# Fitting a minibinder to a cyanobacterial low-complexity protein

A surface made mostly of loops poses a mixed chemical problem. Its exposed backbone and charged groups give up water when covered and need polar partners in return, while its nonpolar patches need close packing. The site on this target, a low-complexity protein from Cyanobacteriota, combines glycines, acidic and basic side chains, an isoleucine and a tryptophan.

The target sequence, possibly one domain of the protein: MRFFHLATLGLIAPLFLSNPVQAFDPIHVQKLLSTGECSGCDLSGADLRGAHLIGADLREANLKGANLTDANLEGADLSGANLMGANLTEAFLTNADMRQTNLDGVNFAQATINDANVYGASMNDLNITNATIYNTAIGVGGEDLEDYKGWP

The starting minibinder, 66 residues long: MKKKIKIDINKPYKFTKHTIKKHKKKTEKLLKEGKADDLVEIVGNSDPMQKFIYDNFGKDLYDKYF

This is the structural model for those sequences.
């Protein structure tokens, strides 16, 4: 209840600046990049360009609006994550699990998506321009097929 | 002309306990079902997944397929 004492130093952002629409937790970004373990993390709007996320556990993570351009997400588990509006341009998603994700408005331009699981994902307004897609049900809404990949 | 990052099989990747278990189970299933060609197709296009095979199934299995 003493938030006002910090405002007297003049080095602290005004309260009006302390209400950002971005809510990512910098500790979660550090945890993700150092360990790959970030199930349920808040990474909304995070700058993860070129991040080495191979085999990462991102189940149910909030990645809304995150910048994942050139990120390597091969073998990552993104099941249940929110990627709405995320930028995955040129990302690598081979063997990624995206079951039950929100992929609305995701930019997959030039991404590589081989043998990924998108069962039950929401896919409104995707951009897949020049994406390399093999054995992945991108663009069919995920609900078109049963969980045909048989991921354990 | 994308540059493919050449695998360094001595460089550690940080697969988690969860994702290790998941990918081991998939790999073992494909091998048991005689679908090694599917494994080679998927993993052969992914330097990180080749490293996963080396680390979790050993050099002999890795050398056999990659």
């Amino acid at each position: 209840m003493r938030f006002f004492h910090l405002a007297t130093l003049g080095l602290i952002a005004p309260l009006f600046l302390s209400n950002p629409v971005q809510a990512f937790d910098p500790i979660h970004v550090q945890k993700l990049l150092s360990t790959g373990e970030c199930s349920g993390c808040d990474l909304s709007g995070a700058d993860l360009r070129g991040a080495h996320l191979i085999g990462a556990d991102l189940r149910e993570a909030n990645l809304k609006g995150a910048n994942l351009t050139d990120a390597n997400l091969e073998g990552a588990d993104l099941s249940g994550a929110n990627l709405m509006g995320a930028n995955l341009t040129e990302a690598f998603l081979t063997n990624a699990d995206m079951r039950q994700t929100n992929l609305d408005g995701v930019n997959f331009a030039q991404a590589t998506i081989n043998d990924a699981n998108v069962y039950g994902a929401s896919m409104n307004d995707l951009n897949i321009t020049n994406a390399t897609i093999y054995n992945t049900a991108i663009g069919v809404g995920g609900e078109d097929l049963e969980d045909y990949k048989g991921w354990p | 002309m994308k540059k493919k990052i050449k695998i360094d099989i001595n460089k550690p990747y940080k697969f988690t306990k969860h994702t290790i278990k998941k990918h081991k189970k998939k790999t073992e299933k494909l091998l048991k079902e005689g679908k090694a060609d599917d494994l080679v197709e998927i993993v052969g296009n992914s330097d990180p997944m080749q490293k996963f095979i080396y680390d979790n199934f050993g050099k002999d299995l890795y050398d056999k397929y990659f």

All structures and binding outcomes here are computed predictions, not laboratory measurements. Each mutant is made from, and compared with, the best design so far, called the template.

## 1. Phe15 to Val

Changing Phe15 to Val gives a mutant that ranks far lower. In the template, this binder loop residue lies against the target's Ile54 and Gly55; with valine, the binder cannot be placed reliably. A short, branched side chain probably cannot cover the patch as a flat ring does. Phe15 stays.

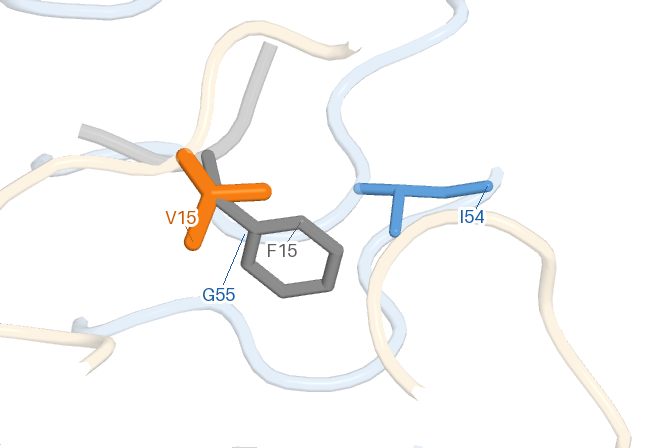
Phe15 to Val, with the old side chain in gray, the new one in orange, and target residues Ile54 and Gly55 in blue. In every panel, a dashed line is a polar contact in that particular model; some don't hold up in repeat predictions, and the text doesn't count them.

## 2. Tyr13 to Leu, Thr19 to Tyr, Ile42 to Tyr

Together, Tyr13 to Leu, Thr19 to Tyr and Ile42 to Tyr are predicted to be very harmful. The template's Tyr13 rests on target His52 and Ile54, its Thr19 hydrogen-bonds to the backbone of target Gly55, and its Ile42 meets target Asp115. No dependable binding mode remains, and the loss cannot be assigned to any one edit.

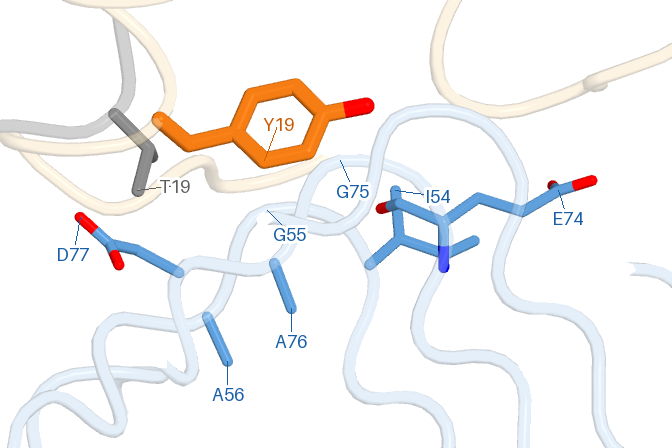
Thr19 to Tyr, overlaid on the template's pose, near target Ile54, Gly55, Gly75 and Asp77.

## 3. Ser46 to Lys

With Ser46 to Lys, the design is expected to be a weaker binder. Ser46, in the loop between the binder's second and third helices, hydrogen-bonds to target Glu74, whereas the mutant's placement is uncertain. Lysine complements glutamate in charge, but may be too long for a spot that a small hydroxyl already reaches.

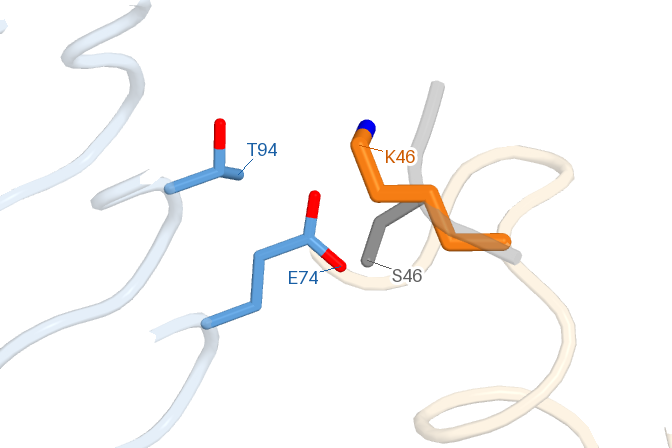
Ser46 to Lys beside target Glu74 and Thr94.

## 4. Thr19 to Met

Thr19 to Met comes out far behind in the prediction. From the binder's first helix, threonine sits against target Gly55 and Asp57 and hydrogen-bonds to the Gly55 backbone. Methionine is longer and has no hydroxyl, so crowding and the missing bond are both plausible reasons why no convincing complex forms.

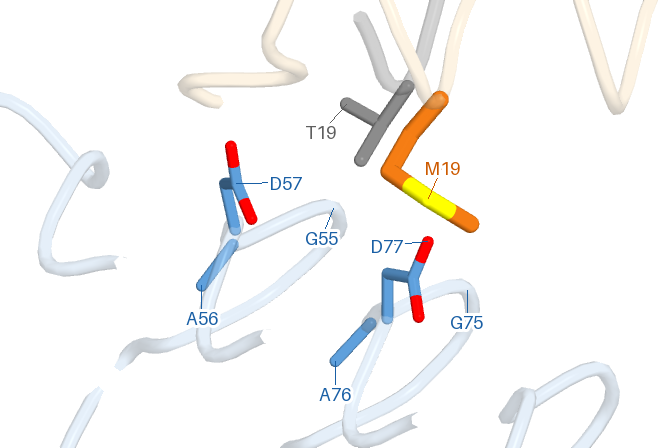
Thr19 to Met among target Gly55, Asp57, Gly75 and Asp77.

## 5. Met49 to Leu

Met49 to Leu is predicted to be harmless, though no improvement. Methionine, in the binder's third helix, only grazes target Gly75 and Asn95, while leucine settles against Asn95. In this setting, either nonpolar side chain appears to serve. The starting design remains the template.

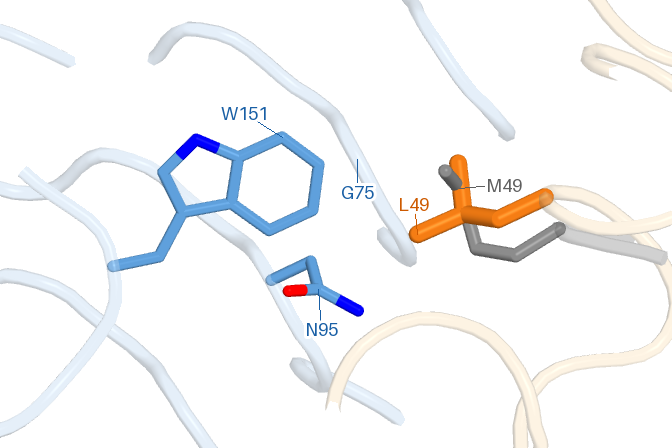
Met49 to Leu with target Gly75, Asn95 and Trp151.

## 6. Lys14 to Ser, His18 to Phe, Lys22 to Leu

The mutant combining Lys14 to Ser, His18 to Phe and Lys22 to Leu ranks much lower. Binder Lys14 only brushes the target, but His18 hydrogen-bonds to target Asp77, and Lys22 forms salt bridges with target Asp77 and Asp97. The mutant has no well-defined position on the site. Nonpolar replacements could leave those carboxylates without partners, although the edits are not tested separately.

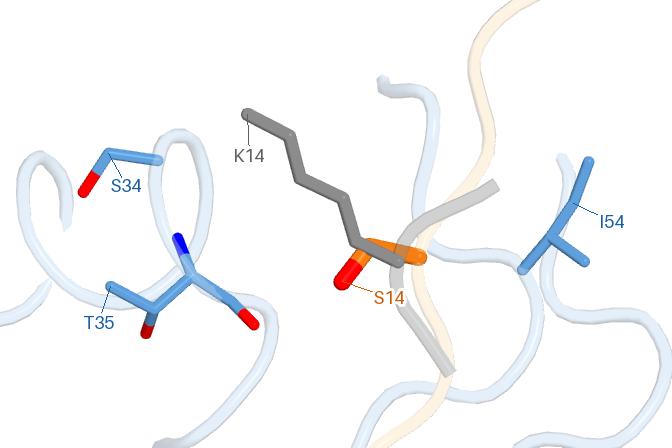
Lys14 to Ser, superimposed on the template's pose, near target Ser34, Thr35 and Ile54.

## 7. Lys14 to Asn, His18 to Lys, Lys22 to Thr

Lys14 to Asn, His18 to Lys and Lys22 to Thr yield what is expected to be a far weaker binder. Its arrangement on the target is unresolved. The binder's first helix still offers a lysine, at position 18 instead of 22, which suggests that positive charge somewhere near target Asp77 and Asp97 is not enough. Reach and direction may matter too.

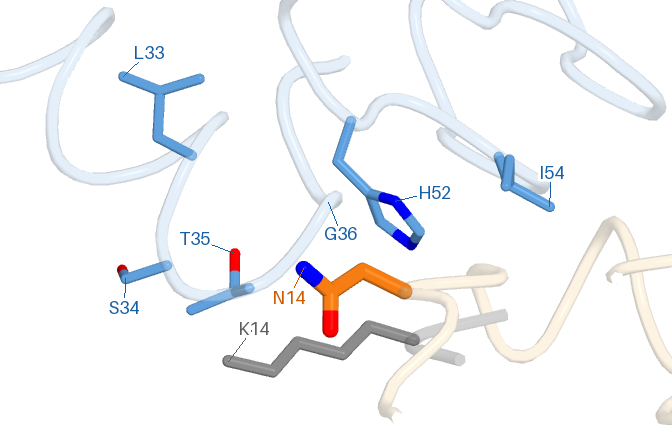
Lys14 to Asn, laid onto the template's pose, near target Ser34, Thr35, His52 and Ile54.

## 8. Thr16 to Ser, Asp47 to Glu, Met49 to Leu

With Thr16 to Ser, Asp47 to Glu and Met49 to Leu, the mutant comes out ahead in the prediction. Binder Thr16, just before the first helix, leans on target Glu37. Serine keeps that contact, adds target Ala56 and Asp57, and hydrogen-bonds to the target's Gly55 backbone through both its own backbone and its hydroxyl. Binder residue 47 makes no lasting contact in either form, and Leu49 touches target Asn95.

The whole binder also shifts. Its Lys14 meets target Thr35 and its Lys17 gains a backbone hydrogen bond to target Glu37, while its Glu41 nears the like-charged target Asp115 and its Lys22 stops packing against target Asp97. Losing threonine's methyl group may let the loop sit closer, but the serine is never tested alone. All three edits enter the template.

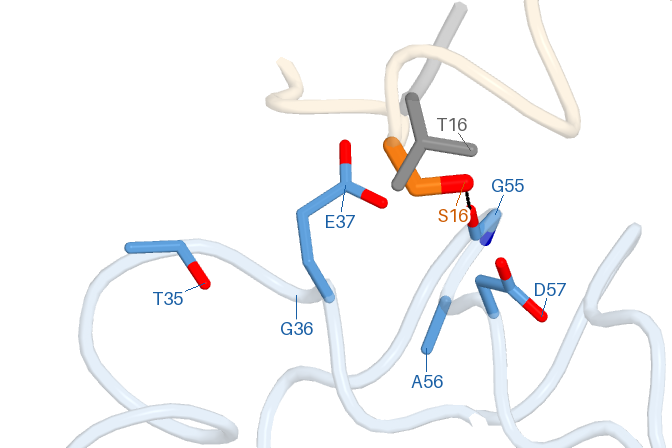
Thr16 to Ser with target Glu37, Gly55, Ala56 and Asp57.

## 9. His18 to Tyr, Lys26 to Trp, Leu39 to Val

The set His18 to Tyr, Lys26 to Trp and Leu39 to Val ranks lower. Tyrosine keeps histidine's packing and its hydrogen bond to target Asp77, but lacks the bond to target Arg59. Binder residue 26 trades target Trp151 for Pro152, and Val39 loses leucine's faint contact with Trp151. Elsewhere, binder His23 no longer packs against target Gly75, and binder Glu41 loses a hydrogen bond to target Tyr134. Several small losses may add up.

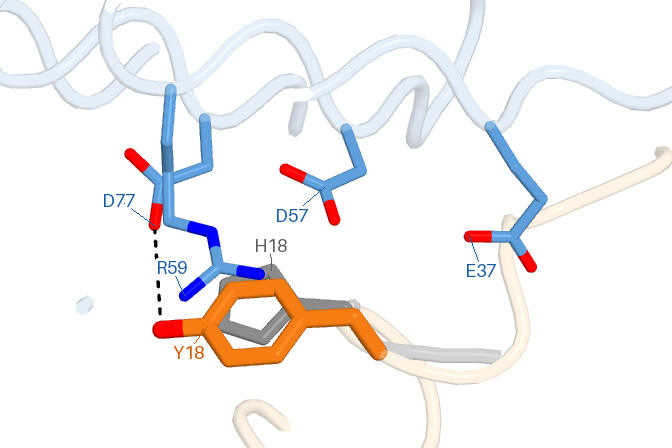
His18 to Tyr facing target Glu37, Asp57, Arg59 and Asp77.

## 10. Ser16 to Gln, Lys17 to Arg, His23 to Val

Ser16 to Gln, Lys17 to Arg and His23 to Val are predicted to be strongly harmful in combination. In the template, Ser16 and His23 hydrogen-bond to the target backbone at Gly55 and Gly75 respectively, and the Lys17 backbone bonds to target Glu37. The mutant finds no reliable fit. Glutamine may be too long and valine's side chain cannot hydrogen-bond, but their separate costs are unknown.

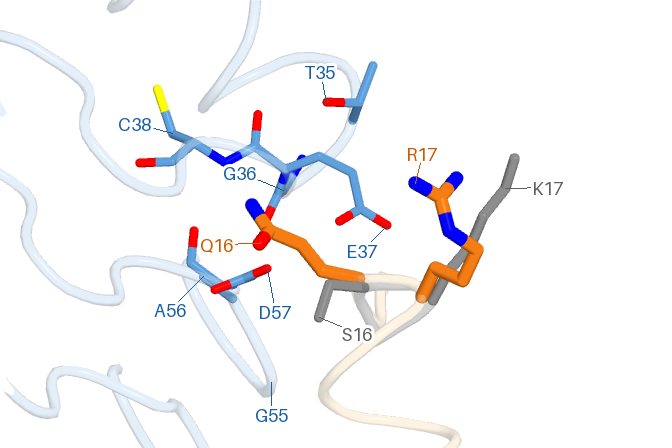
Ser16 to Gln and Lys17 to Arg, overlaid on the template's pose, near target Glu37, Gly55 and Asp57.

## 11. His23 to Asp

On its own, His23 to Asp ranks far lower. This histidine in the binder's first helix bonds to the backbone of target Gly75 and lies against that residue and target Trp151. With aspartate, the complex is poorly defined. The shorter side chain probably forfeits both roles, and it brings negative charge toward an already acidic surface.

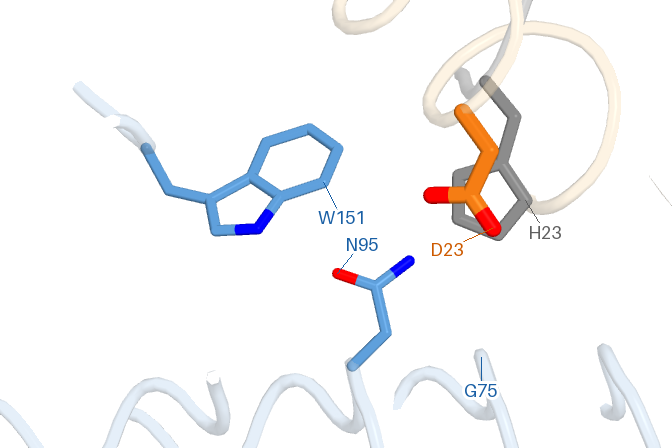
His23 to Asp beside target Gly75, Asn95 and Trp151.

## 12. Ile42 to Leu

Ile42 to Leu ranks about level with the template. Both residues, in the binder's second helix, make a backbone hydrogen bond to target Asn95 and touch target Trp151. Leucine gives up a contact with target Gly150 at no apparent cost, so the exact branching seems unimportant. The edit is not carried forward.

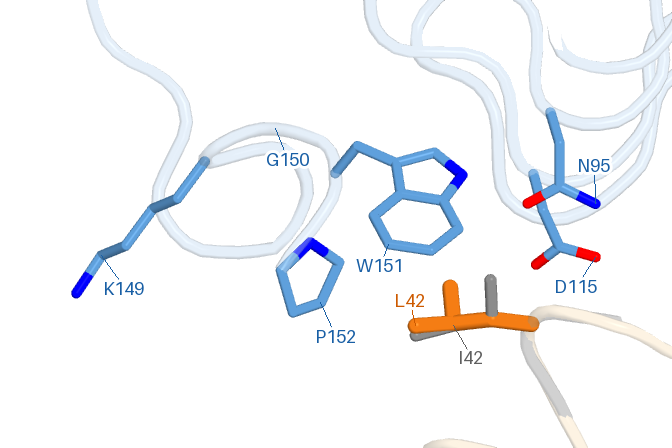
Ile42 to Leu near target Asn95, Gly150 and Trp151.

## 13. Ile42 to Lys

The Ile42 to Lys mutant is expected to be a stronger binder. Lysine retains the backbone bond to target Asn95 and the contact with Trp151. It leaves target Gly150, reaches target Lys149 and Asp115, and forms a salt bridge with the latter. Its hydrocarbon stem can plausibly stand in for isoleucine while its charged tip suits the acidic neighbor. Lys42 joins the template.

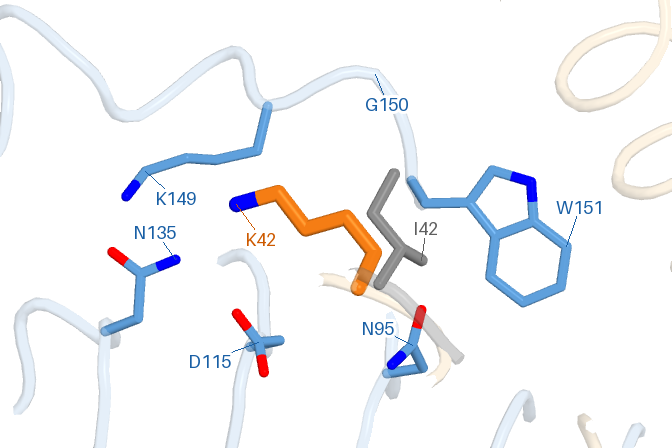
Ile42 to Lys with target Asn95, Asp115, Lys149 and Trp151.

## 14. Tyr13 to Phe

Tyr13 to Phe comes out roughly even in the prediction. Either ring in this binder loop rests on target Ile54, so the hydroxyl appears dispensable. The salt bridge from binder Lys42 to target Asp115 disappears without a clear penalty, a reason not to credit that bridge alone for the previous gain. The template keeps Tyr13.

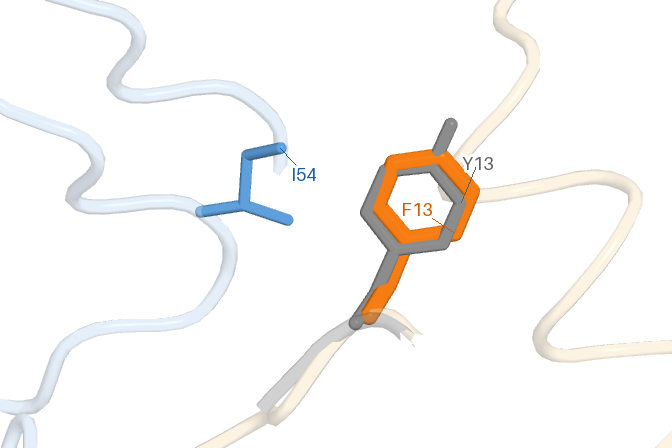
Tyr13 to Phe against target Ile54.

## 15. Leu49 to Met

Leu49 to Met, which restores the starting residue, is predicted to be helpful. Both side chains touch target Asn95 and Trp151. Binder Leu30 gains contact with Trp151 as binder His23 loses it, and binder Lys42 loses its packing and salt bridge with target Asp115. These exchanges do not clearly explain the gain. Since the opposite edit is neutral in mutant 5, the preference probably depends on the surrounding residues and pose. Met49 is carried forward.

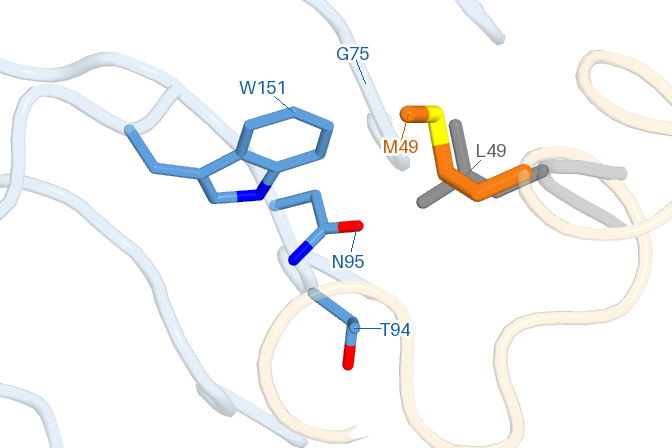
Leu49 to Met among target Gly75, Thr94, Asn95 and Trp151.

## 16. Lys22 to Arg, Lys42 to Gln, Met49 to Leu

Combining Lys22 to Arg, Lys42 to Gln and Met49 to Leu puts the mutant far behind in the prediction. Arginine keeps the salt bridges to target Asp77 and Asp97 and adds a hydrogen bond to the target's Gly75 backbone. Gln42 keeps the backbone bond to target Asn95, and binder Lys26 switches its hydrogen bond from target Gly150 to Asn95. However, binder residues 26, 30, 42 and 49 all lose their packing against target Trp151. Uncovering that ring may outweigh the new polar contacts, though no single edit can be blamed.

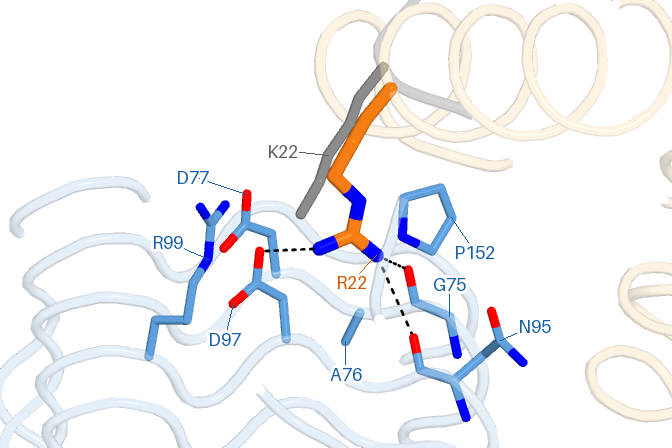
Lys22 to Arg facing target Gly75, Asp77, Asp97 and Arg99.

## 17. Lys14 to Arg, Ser16 to Phe, Lys42 to His

A mutant carrying Lys14 to Arg, Ser16 to Phe and Lys42 to His is expected to be a much weaker binder. The template's Lys14 is peripheral, its Ser16 bonds to target Gly55, and its Lys42 lies on target Trp151. No trustworthy arrangement emerges after the edits. Phenylalanine, like glutamine earlier, may be too large for position 16, but both appear only alongside other changes.

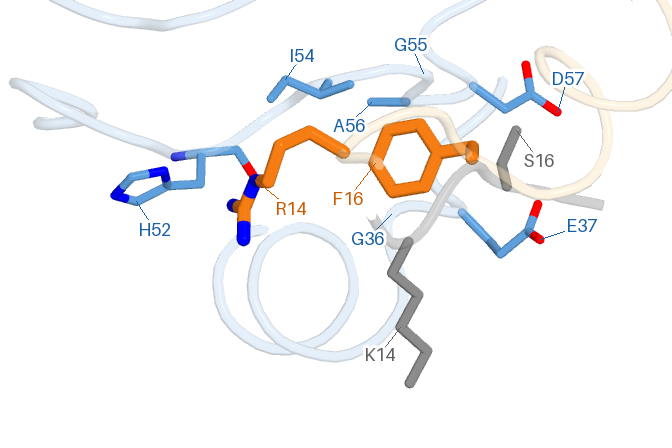
Ser16 to Phe and Lys14 to Arg, superimposed on the template's pose, near target Glu37, Ile54, Gly55 and Asp57.

## What the target asks of a binder

The best design is mutant 15, which ranks far higher than the start and has a confidently predicted interface. Its net edits are Thr16 to Ser, Ile42 to Lys and Asp47 to Glu.

Its sequence: MKKKIKIDINKPYKFSKHTIKKHKKKTEKLLKEGKADDLVEKVGNSEPMQKFIYDNFGKDLYDKYF

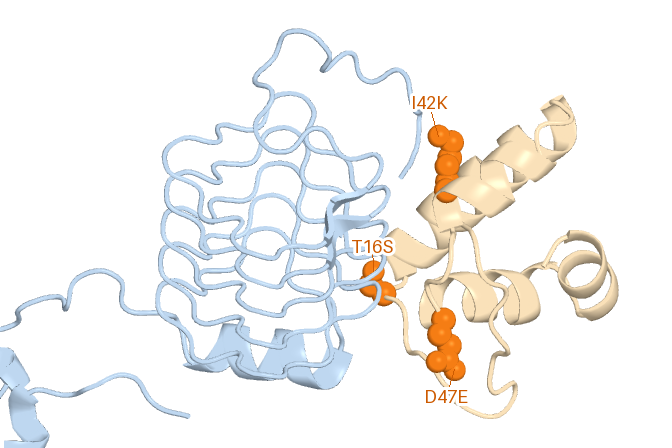
The final complex, with the target in pale blue, the binder in pale orange, and side chains that differ from the start as orange spheres.

The predictions favor compact hydrogen-bonding side chains against the target's exposed backbone: binder Ser16 and Thr19 at target Gly55, and binder His23 at target Gly75. The target's acids are best met by well-placed polar partners, with binder His18 at Asp77, Lys22 at Asp77 and Asp97, and Ser46 at Glu74.

They also favor covering the nonpolar patches. Target Ile54 takes binder Phe15, Pro48 and either tyrosine or phenylalanine at position 13. Target Trp151 is surrounded by binder Leu30, Leu39, Val43 and Met49, along with Lys26 and Lys42. Lysine is preferred to isoleucine at position 42, and methionine to leucine at 49 in the final setting.

The single edits to avoid are valine at binder position 15, methionine at 19, aspartate at 23 and lysine at 46. With less certainty, the combined edits argue against bulk at 16, replacing the His18 and Lys22 pair, and accepting new polar contacts at the price of exposing target Trp151.